# Editing a minibinder against SecB

A phenylalanine sits in a loop near the end of the target chain, with a helix of the binder lying across it. It marks one edge of a site that also spans a target helix and a neighbouring strand. The target is the preprotein translocase subunit SecB from Faecalibacterium, and the binder is a 66-residue miniprotein. All structures and outcomes here are model predictions, untested by experiment.

Target sequence: MTKCCWLVKESGAKMDLNSKKSGFRFSNPELVHLEYETNQSFCEESEIQLRINLSTDVKPYEGKSKAEVILTITLGGKTEKDPFYLEASEQATFDWSGSQFSDEVLESLLSKNAPSLLLSYLRPIVASSTNWSRYGSYNIPFIDFTKAVKESD

Starting binder: GEPPYSPRDVAIDYYRDQLAMAKLEPKDDDELPQMRASPDGEADVIIAPKAEIVAILEDVLAELEQ

Predicted complex (target, then binder):
């Protein structure tokens, strides 16, 4: 039942048959780093403006059609003007053995779609972790990964 | 407690982001790759013009949000 809610209607598929399924498999995304520290000296005098930074690291496996992708979010900071610091990294490996993608398509998949998927797993983690603060939970906004292509990863 | 964050919620978030990015693409005629991911770790890739990608993503979201 749950499986059918994803995009599987027609494809329902195992791979096979007439190839239309390009093999692009991913491991179960995993939280591999989480650091959270509140600033006990922070004074709540005005509105809170939290700094957010995302970085993507793509590490291809030599000689394989496979890559590790890690998305790291940093929220807040460790200065006196920051209410807290949160850093979290979500990781998955992506495997396209048996598929042929142009270098351009593959770069787009690994630098745009893969980190976008990982972000969707990070959102509940960040919201839940920050929910215990007196500032309420933080929901990560939309991130346009197409703008990150120029940074090479 | 807290509202559960199901695999369906993850999927909806992913596809909302993908739809937003697809709509920001400046070139209507260029073909774009789109990854359709499922919770079991399988995915497929569609390469199509922007308008087709947007339509596919809208259809997926309509089904997921029902």
């Amino acid at each position: 039942m749950t499986k059918c809610c994803w995009l599987v209607k027609e494809s329902g598929a195992k791979m096979d048959l007439n190839s239309k399924k390009s093999g692009f498999r991913f491991s179960n995304p995993e939280l591999v780093h989480l650091e959270y520290e509140t600033n006990q000296s922070f004074c709540e005098e005005s509105e809170i403006q939290l700094r957010i930074n995302l970085s993507t690291d793509v590490k291809p496996y030599e000689g394989k059609s496979k890559a590790e992708v890690i998305l790291t979010i940093t929220l807040g900071g460790k200065t006196e003007k920051d209410p807290f610091y949160l850093e979290a990294s979500e990781q998955a490996t992506f495997d396209w053995s048996g598929s042929q993608f142009s270098d351009e398509v593959l770069e787009s998949l690994l630098s745009k779609n893969a980190p976008s998927l990982l972000l969707s797993y990070l959102r509940p983690i960040v919201a839940s972790s920050t929910n215990w603060s007196r500032y309420g939970s933080y929901n990560i906004p939309f991130i346009d990964f197409t703008k990150a292509v120029k940074e090479s990863d | 407690g807290e509202p559960p964050y199901s695999p369906r919620d993850v999927a909806i978030d992913y596809y909302r982001d993908q739809l937003a990015m697809a709509k920001l693409e400046p070139k209507d005629d260029d073909e774009l790759p789109q990854m359709r991911a499922s919770p079991d770790g399988e995915a497929d890739v569609i390469i199509a013009p922007k308008a087709e990608i947007v339509a596919i993503l809208e259809d997926v979201l309509a089904e997921l949000e029902q």

The binder approaches with an opening loop, its first helix and two strands, followed by a second helix. Each variant is compared with the reference, the best design up to that point.

## Pro7Glu

Problem: Would Pro7Glu help or hurt the predicted interaction with the target?

Solution: Neither, really. Neither proline nor glutamate keeps a steady hold on the target from this loop position. The pose shifts and binder Ala43 leaves target Phe26, at no apparent cost. The starting design remains the reference.

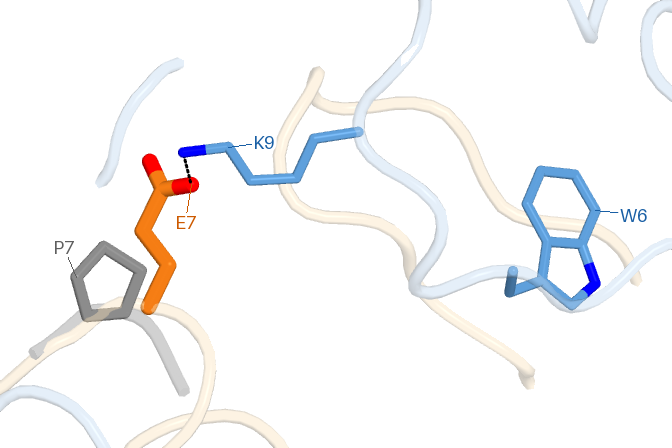
Pro7Glu with target Trp6 and Lys9, showing the old side chain in gray, the new one in orange and target residues in blue. Dashes in these pictures mark polar contacts in a single prediction; only those that persist from model to model count as bonds in the text.

## Gln18Tyr

Problem: What does Gln18Tyr do to the binder's predicted affinity?

Solution: Lowers it sharply. From the first helix, glutamine hydrogen-bonds to target Asn113 and Ser116, whereas tyrosine only rests against Asn113. The pose shifts, and binder Gln34 loses its bond to Asn113 while binder Tyr14 gains one. A bulky ring probably cannot reproduce the amide's fit in this polar patch. Gln18 stays.

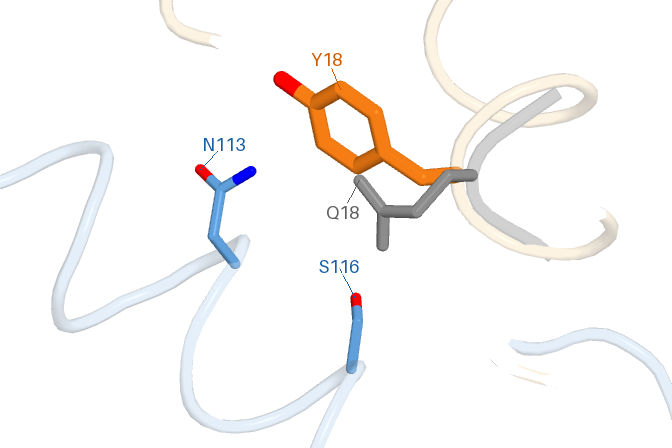
Gln18Tyr with target Asn113 and Ser116.

## Ser6Phe

Problem: Does Ser6Phe disrupt the binder's modelled association with the target?

Solution: No, it promotes association. Serine in the opening loop has no lasting contact, but phenylalanine reaches target Phe26, Leu117 and Tyr121. As the pose adjusts, binder Tyr5 trades packing on target Pro124 for a backbone hydrogen bond to Tyr121. Covering this hydrophobic patch likely explains the gain, and the variant becomes the reference.

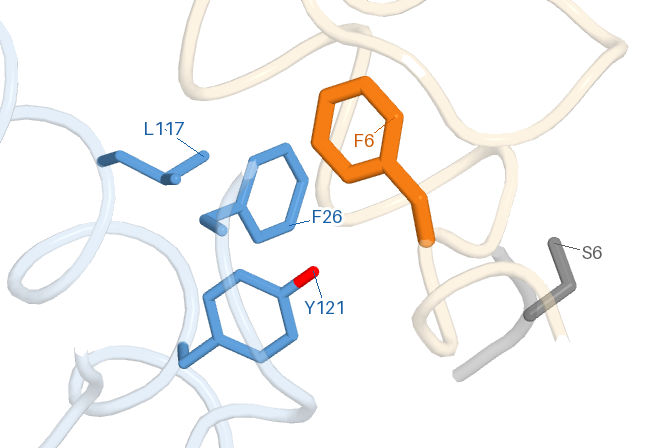
Ser6Phe with target Phe26, Leu117 and Tyr121, the old binder laid onto the new pose.

## Gly41Ser

Problem: After Gly41Ser, is the binder expected to attach better than before?

Solution: No, far less well. In the reference, this second-strand glycine only grazes target Arg25. With serine, the binder has no reliably predicted placement, so there are no new contacts to interpret. The position may need glycine's small size or its freedom of backbone angles. Gly41 stays.

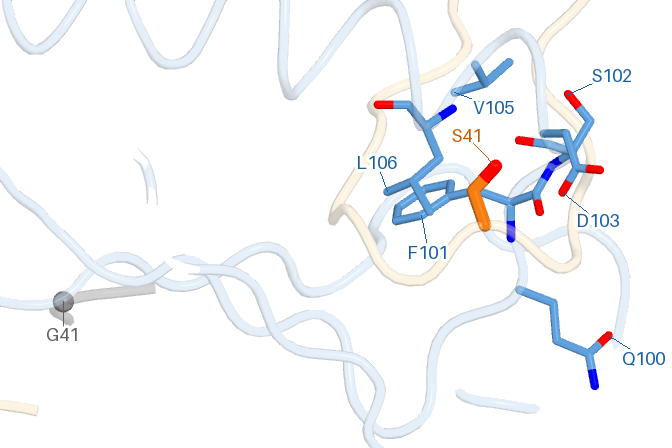
Gly41Ser laid onto the earlier design's pose, with target Gln100, Phe101, Ser102, Asp103, Val105 and Leu106.

## Met35Phe

Problem: Would Met35Phe help or hurt binding in the model?

Solution: Help. Methionine on the first strand lies against target Phe24, Asn113 and Leu117. Phenylalanine keeps Phe24 and Asn113 and reaches Phe26 in place of Leu117. Its flat, rigid ring plausibly fits well among the target's own aromatic rings. This variant is the new reference.

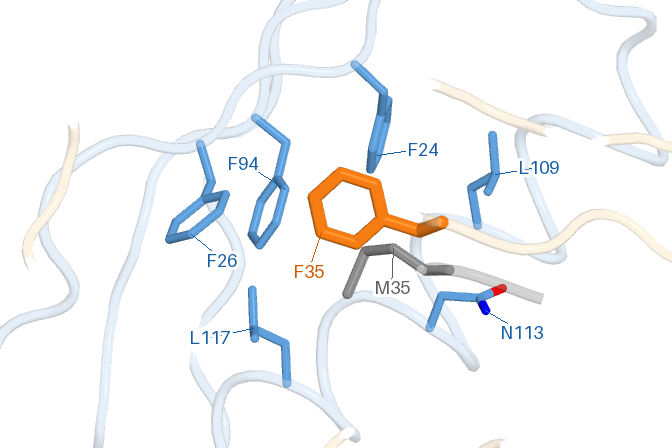
Met35Phe with target Phe24, Phe26, Phe94, Leu109, Asn113 and Leu117.

## Ile56Glu

Problem: What does Ile56Glu do to the computed affinity?

Solution: Lowers it. Isoleucine on the second helix just brushes target Leu17, and glutamate makes no stable contact. So small a change in contacts explains little, though a charge may be unwelcome near leucine or may unsettle the binder's own packing. The edit is dropped.

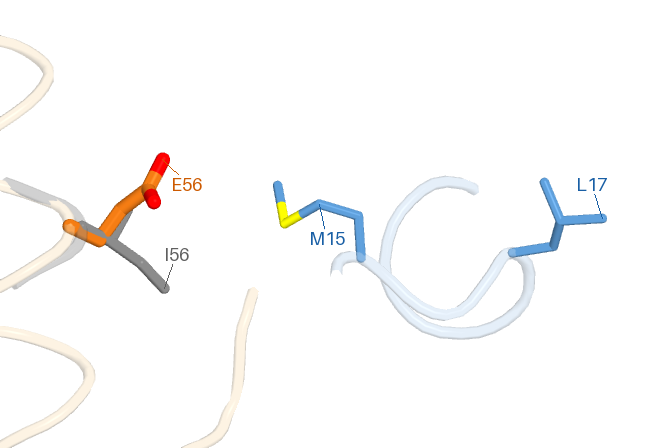
Ile56Glu with target Met15 and Leu17.

## Asp13Asn

Problem: Is Asp13Asn predicted to disrupt association?

Solution: Yes, association weakens. Aspartate on the first helix forms a salt bridge with target Arg123 and a hydrogen bond with Ser120. Asparagine still touches Arg123 but makes neither bond. Since the side chains are nearly the same shape, the negative charge is probably what matters. Asp13 stays.

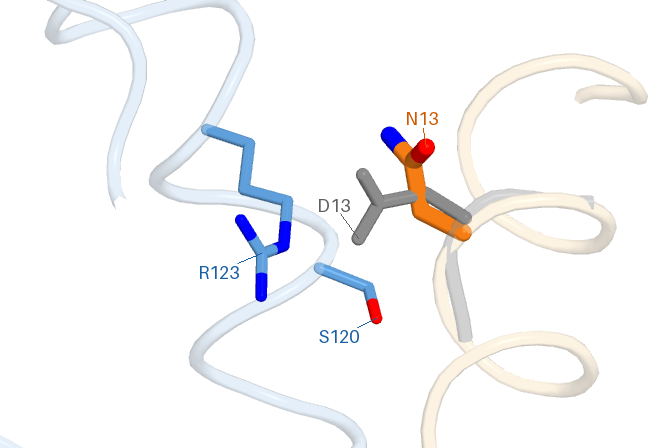
Asp13Asn with target Ser120 and Arg123.

## Pro3Glu and Arg36Phe

Problem: With Pro3Glu and Arg36Phe, does the modelled binder attach better?

Solution: Yes, it does. In the opening loop, Glu3 gives up proline's faint touch on target Asn28. On the first strand, Phe36 packs against target Cys4, where arginine had no regular partner.

The pose also moves. Binder Tyr5 settles against target Ser27 and Asn28, losing a backbone bond to the latter, and binder Phe35 reaches Leu117. Binder Pro4 and Phe6 let go of target Phe26 and Tyr121, respectively. The added hydrophobic contact may contribute, but neither edit is tested alone. Both enter the reference.

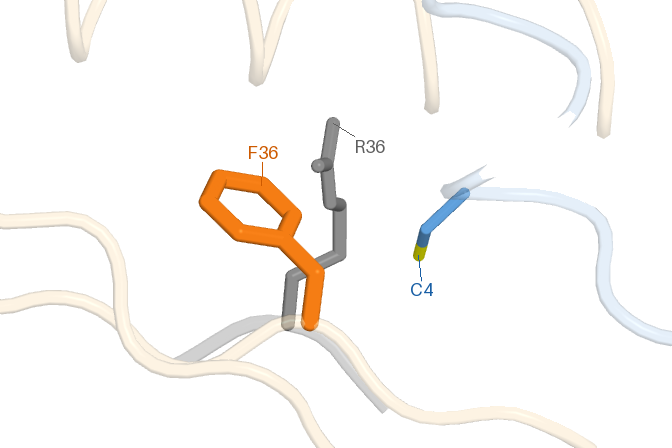
Arg36Phe with target Cys4.

## Tyr5Trp and Gly41Ser

Problem: Would Tyr5Trp with Gly41Ser help or hurt the predicted interaction?

Solution: Hurt, and badly. In the reference, binder Tyr5 lies on target Ser27 and Asn28 with a backbone bond to Tyr121, while binder Gly41 pairs with the backbone of target Phe26. The variant finds no convincing pose. Gly41Ser did the same on its own, so little can be concluded about tryptophan. Neither edit is kept.

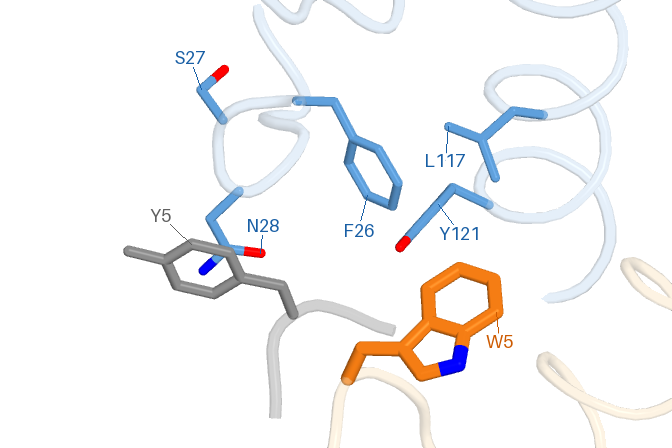
Tyr5Trp laid onto the earlier design's pose, with target Phe26, Ser27, Asn28, Leu117 and Tyr121.

## Glu52Gln

Problem: What does Glu52Gln do to the expected affinity?

Solution: Nothing meaningful. Glutamate on the second helix forms a salt bridge with target Lys20, while glutamine only skims target Lys14 and Met15. Binder Glu31 picks up a salt bridge to Lys20, which may make up for the loss. The reference is unchanged.

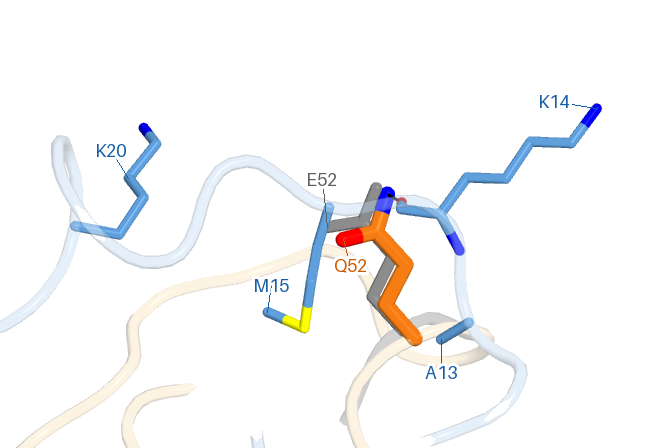
Glu52Gln with target Ala13, Lys14, Met15 and Lys20.

## Glu31Phe and Phe35Leu

Problem: Do Glu31Phe and Phe35Leu disrupt the modelled association?

Solution: Yes, they do. First-strand position 31 has no consistent target contact with either side chain. At 35, leucine keeps target Phe24 but loses Asn113 and Leu117. Among other changes, binder Tyr14 loses its bond to Asn113 and binder Glu42 its salt bridge to target Arg25. Leucine may underfill the space, although Glu31Phe could share the blame. Both are dropped.

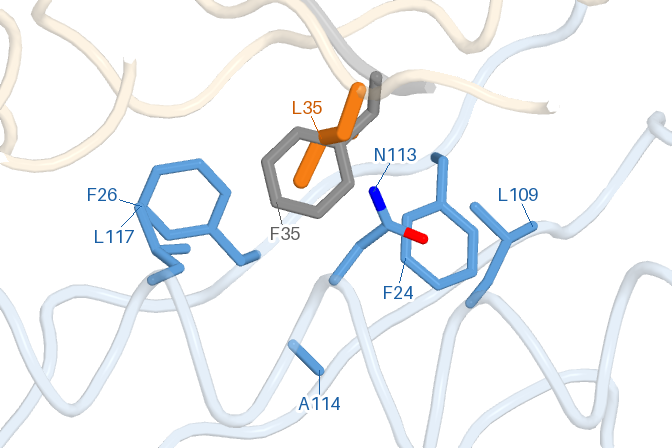
Phe35Leu with target Phe24, Phe26, Leu109, Asn113, Ala114 and Leu117.

## Leu24Asn

Problem: After Leu24Asn, is the binder predicted to attach better?

Solution: No, about as before. Leucine on the first helix sits against target Phe142, while asparagine hydrogen-bonds to target Asp144. This edge of the site seems to accept either a greasy or a polar contact. The reference keeps Leu24.

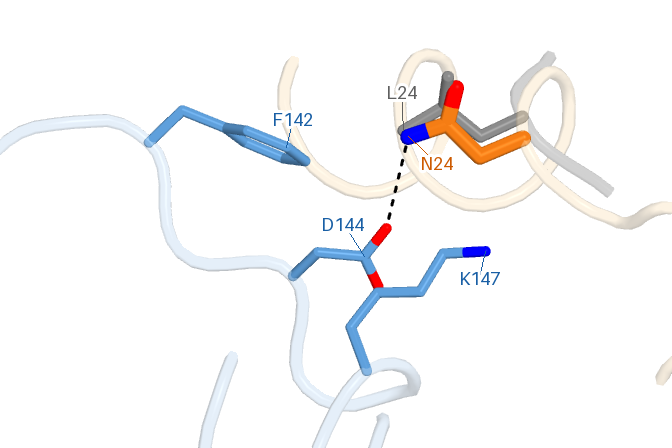
Leu24Asn with target Phe142, Asp144 and Lys147.

## Pro33Leu and Gly41Ala

Problem: Would Pro33Leu with Gly41Ala help or hurt computed binding?

Solution: Hurt. Proline on the first strand nestles against target Val105 and Leu109, contacts that leucine fails to hold. Ala41 touches target Phe26 and Asn28 but lacks glycine's backbone bond to Phe26. The pose shifts, and binder Tyr5 loses its grip on the target. Either edit could be responsible, though the result fits the earlier sensitivity at 41. Neither is carried forward.

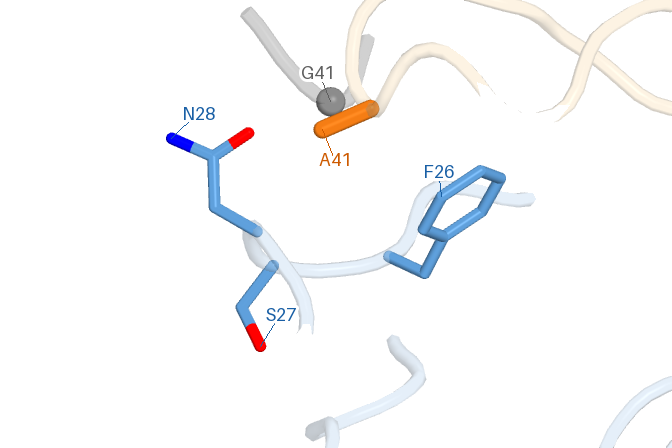
Gly41Ala with target Phe26, Ser27 and Asn28.

## Glu63Gln

Problem: What does Glu63Gln do to the modelled affinity?

Solution: Affinity holds steady. Near the end of the second helix, glutamate lightly touches target Leu7, and neutral glutamine rests on it more fully. This contact is probably too peripheral to matter. The reference stands.

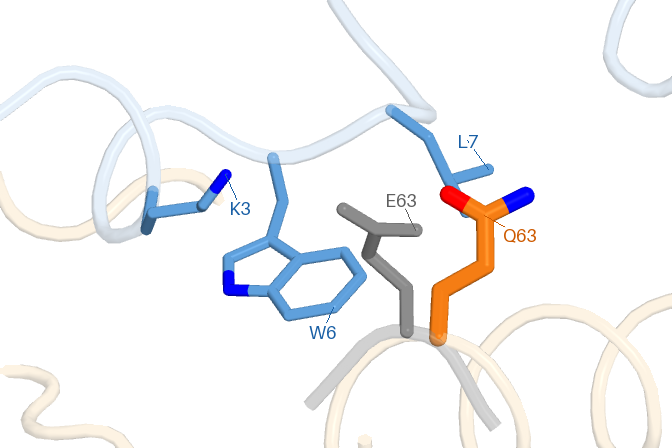
Glu63Gln with target Lys3, Trp6 and Leu7.

## Tyr14Gln and Glu52Trp

Problem: Are Tyr14Gln and Glu52Trp expected to disrupt association?

Solution: Yes, severely. Tyrosine on the first helix hydrogen-bonds to target Asn113 and covers Ser116 and Leu117. Glutamine retains only the Leu117 contact and the backbone bond to Ser120. Trp52 swaps the salt bridge to target Lys20 for packing on Met15. The pose shifts, breaking the polar links made by binder Gln34, Gly41 and Glu42.

Glu52Gln lost the same bridge harmlessly, which casts suspicion on Tyr14Gln, but tryptophan's bulk could also be the cause. Both edits are dropped.

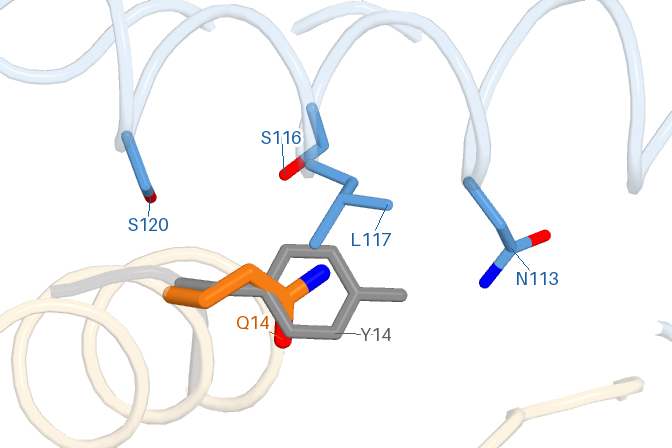
Tyr14Gln with target Asn113, Ser116, Leu117 and Ser120.

## Gln34Leu

Problem: After Gln34Leu, does the binder attach better in the prediction?

Solution: No, much less well. Glutamine on the first strand hydrogen-bonds to target Asn113. Leucine cannot, and finds no lasting contact. Binder Tyr14 also loses its bond to Asn113, and binder Glu42 its bridge to target Arg25. A new backbone bond from binder Pro33 to Asn113 evidently does not compensate, suggesting that the glutamine supports a wider polar network. Gln34 stays.

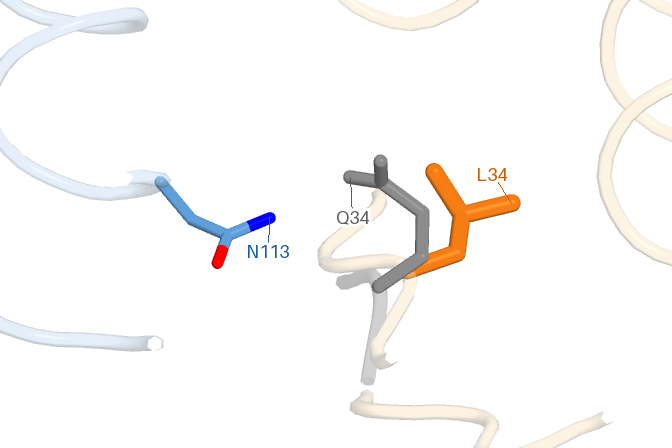
Gln34Leu with target Asn113.

## Leu24Phe and Phe35Trp

Problem: Would Leu24Phe with Phe35Trp help or hurt the predicted interaction?

Solution: Hurt. The binder's new Phe24 touches target Phe142, just as leucine did. Trp35 keeps phenylalanine's partners, adds target Phe26 and hydrogen-bonds to the backbone of target Phe24. Yet the pose shifts, taking binder Pro33 off target Leu109 and rearranging the opening loop. The larger ring may crowd the interface, though the edits cannot be separated. Neither is kept.

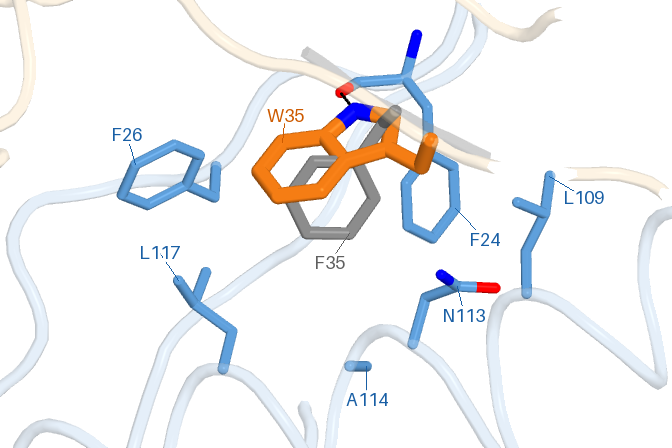
Phe35Trp with target Phe24, Phe26, Leu109, Asn113, Ala114 and Leu117.

## The resulting design

The best design carries Pro3Glu, Ser6Phe, Met35Phe and Arg36Phe. It is predicted to bind far better than the starting binder, with a confidently modelled interface.

Final binder: GEEPYFPRDVAIDYYRDQLAMAKLEPKDDDELPQFFASPDGEADVIIAPKAEIVAILEDVLAELEQ

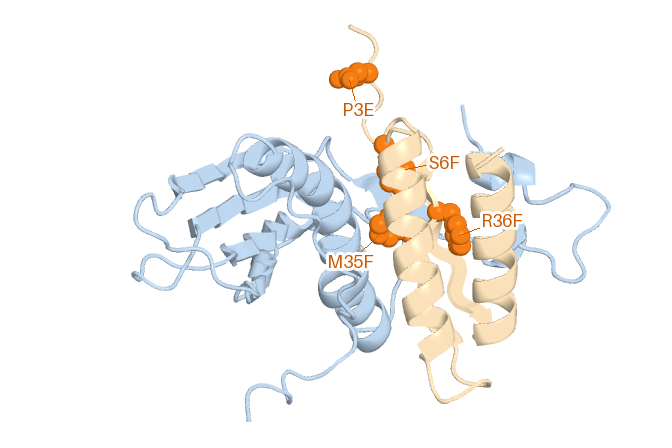
The final complex, with the target pale blue, the binder pale orange and side chains that differ from the start as orange spheres.

## What this target wants

The predictions favor phenylalanine at binder positions 6 and 35, covering the hydrophobic surface of target Phe24, Phe26 and Leu117. Variants with leucine or tryptophan at 35 fare worse, though each carries a second edit. Phe36 against target Cys4 is favored in combination with Glu3.

Beside that surface, the predictions favor polar partners. Binder Gln18 and Gln34 offer amides to target Asn113, joined by Tyr14, and Asp13 offers a negative charge to target Arg123. The binder's second strand pairs with the target's backbone, with glycine preferred at 41. Binder Pro33 and Ile56 also appear worth keeping, while positions 7, 24, 52 and 63 each tolerate the single edit tried there.

The changes to avoid, by these predictions, are replacing the glutamines around target Asn113 with hydrophobic residues, neutralizing binder Asp13, putting a negative charge at 56 and adding a side chain at 41.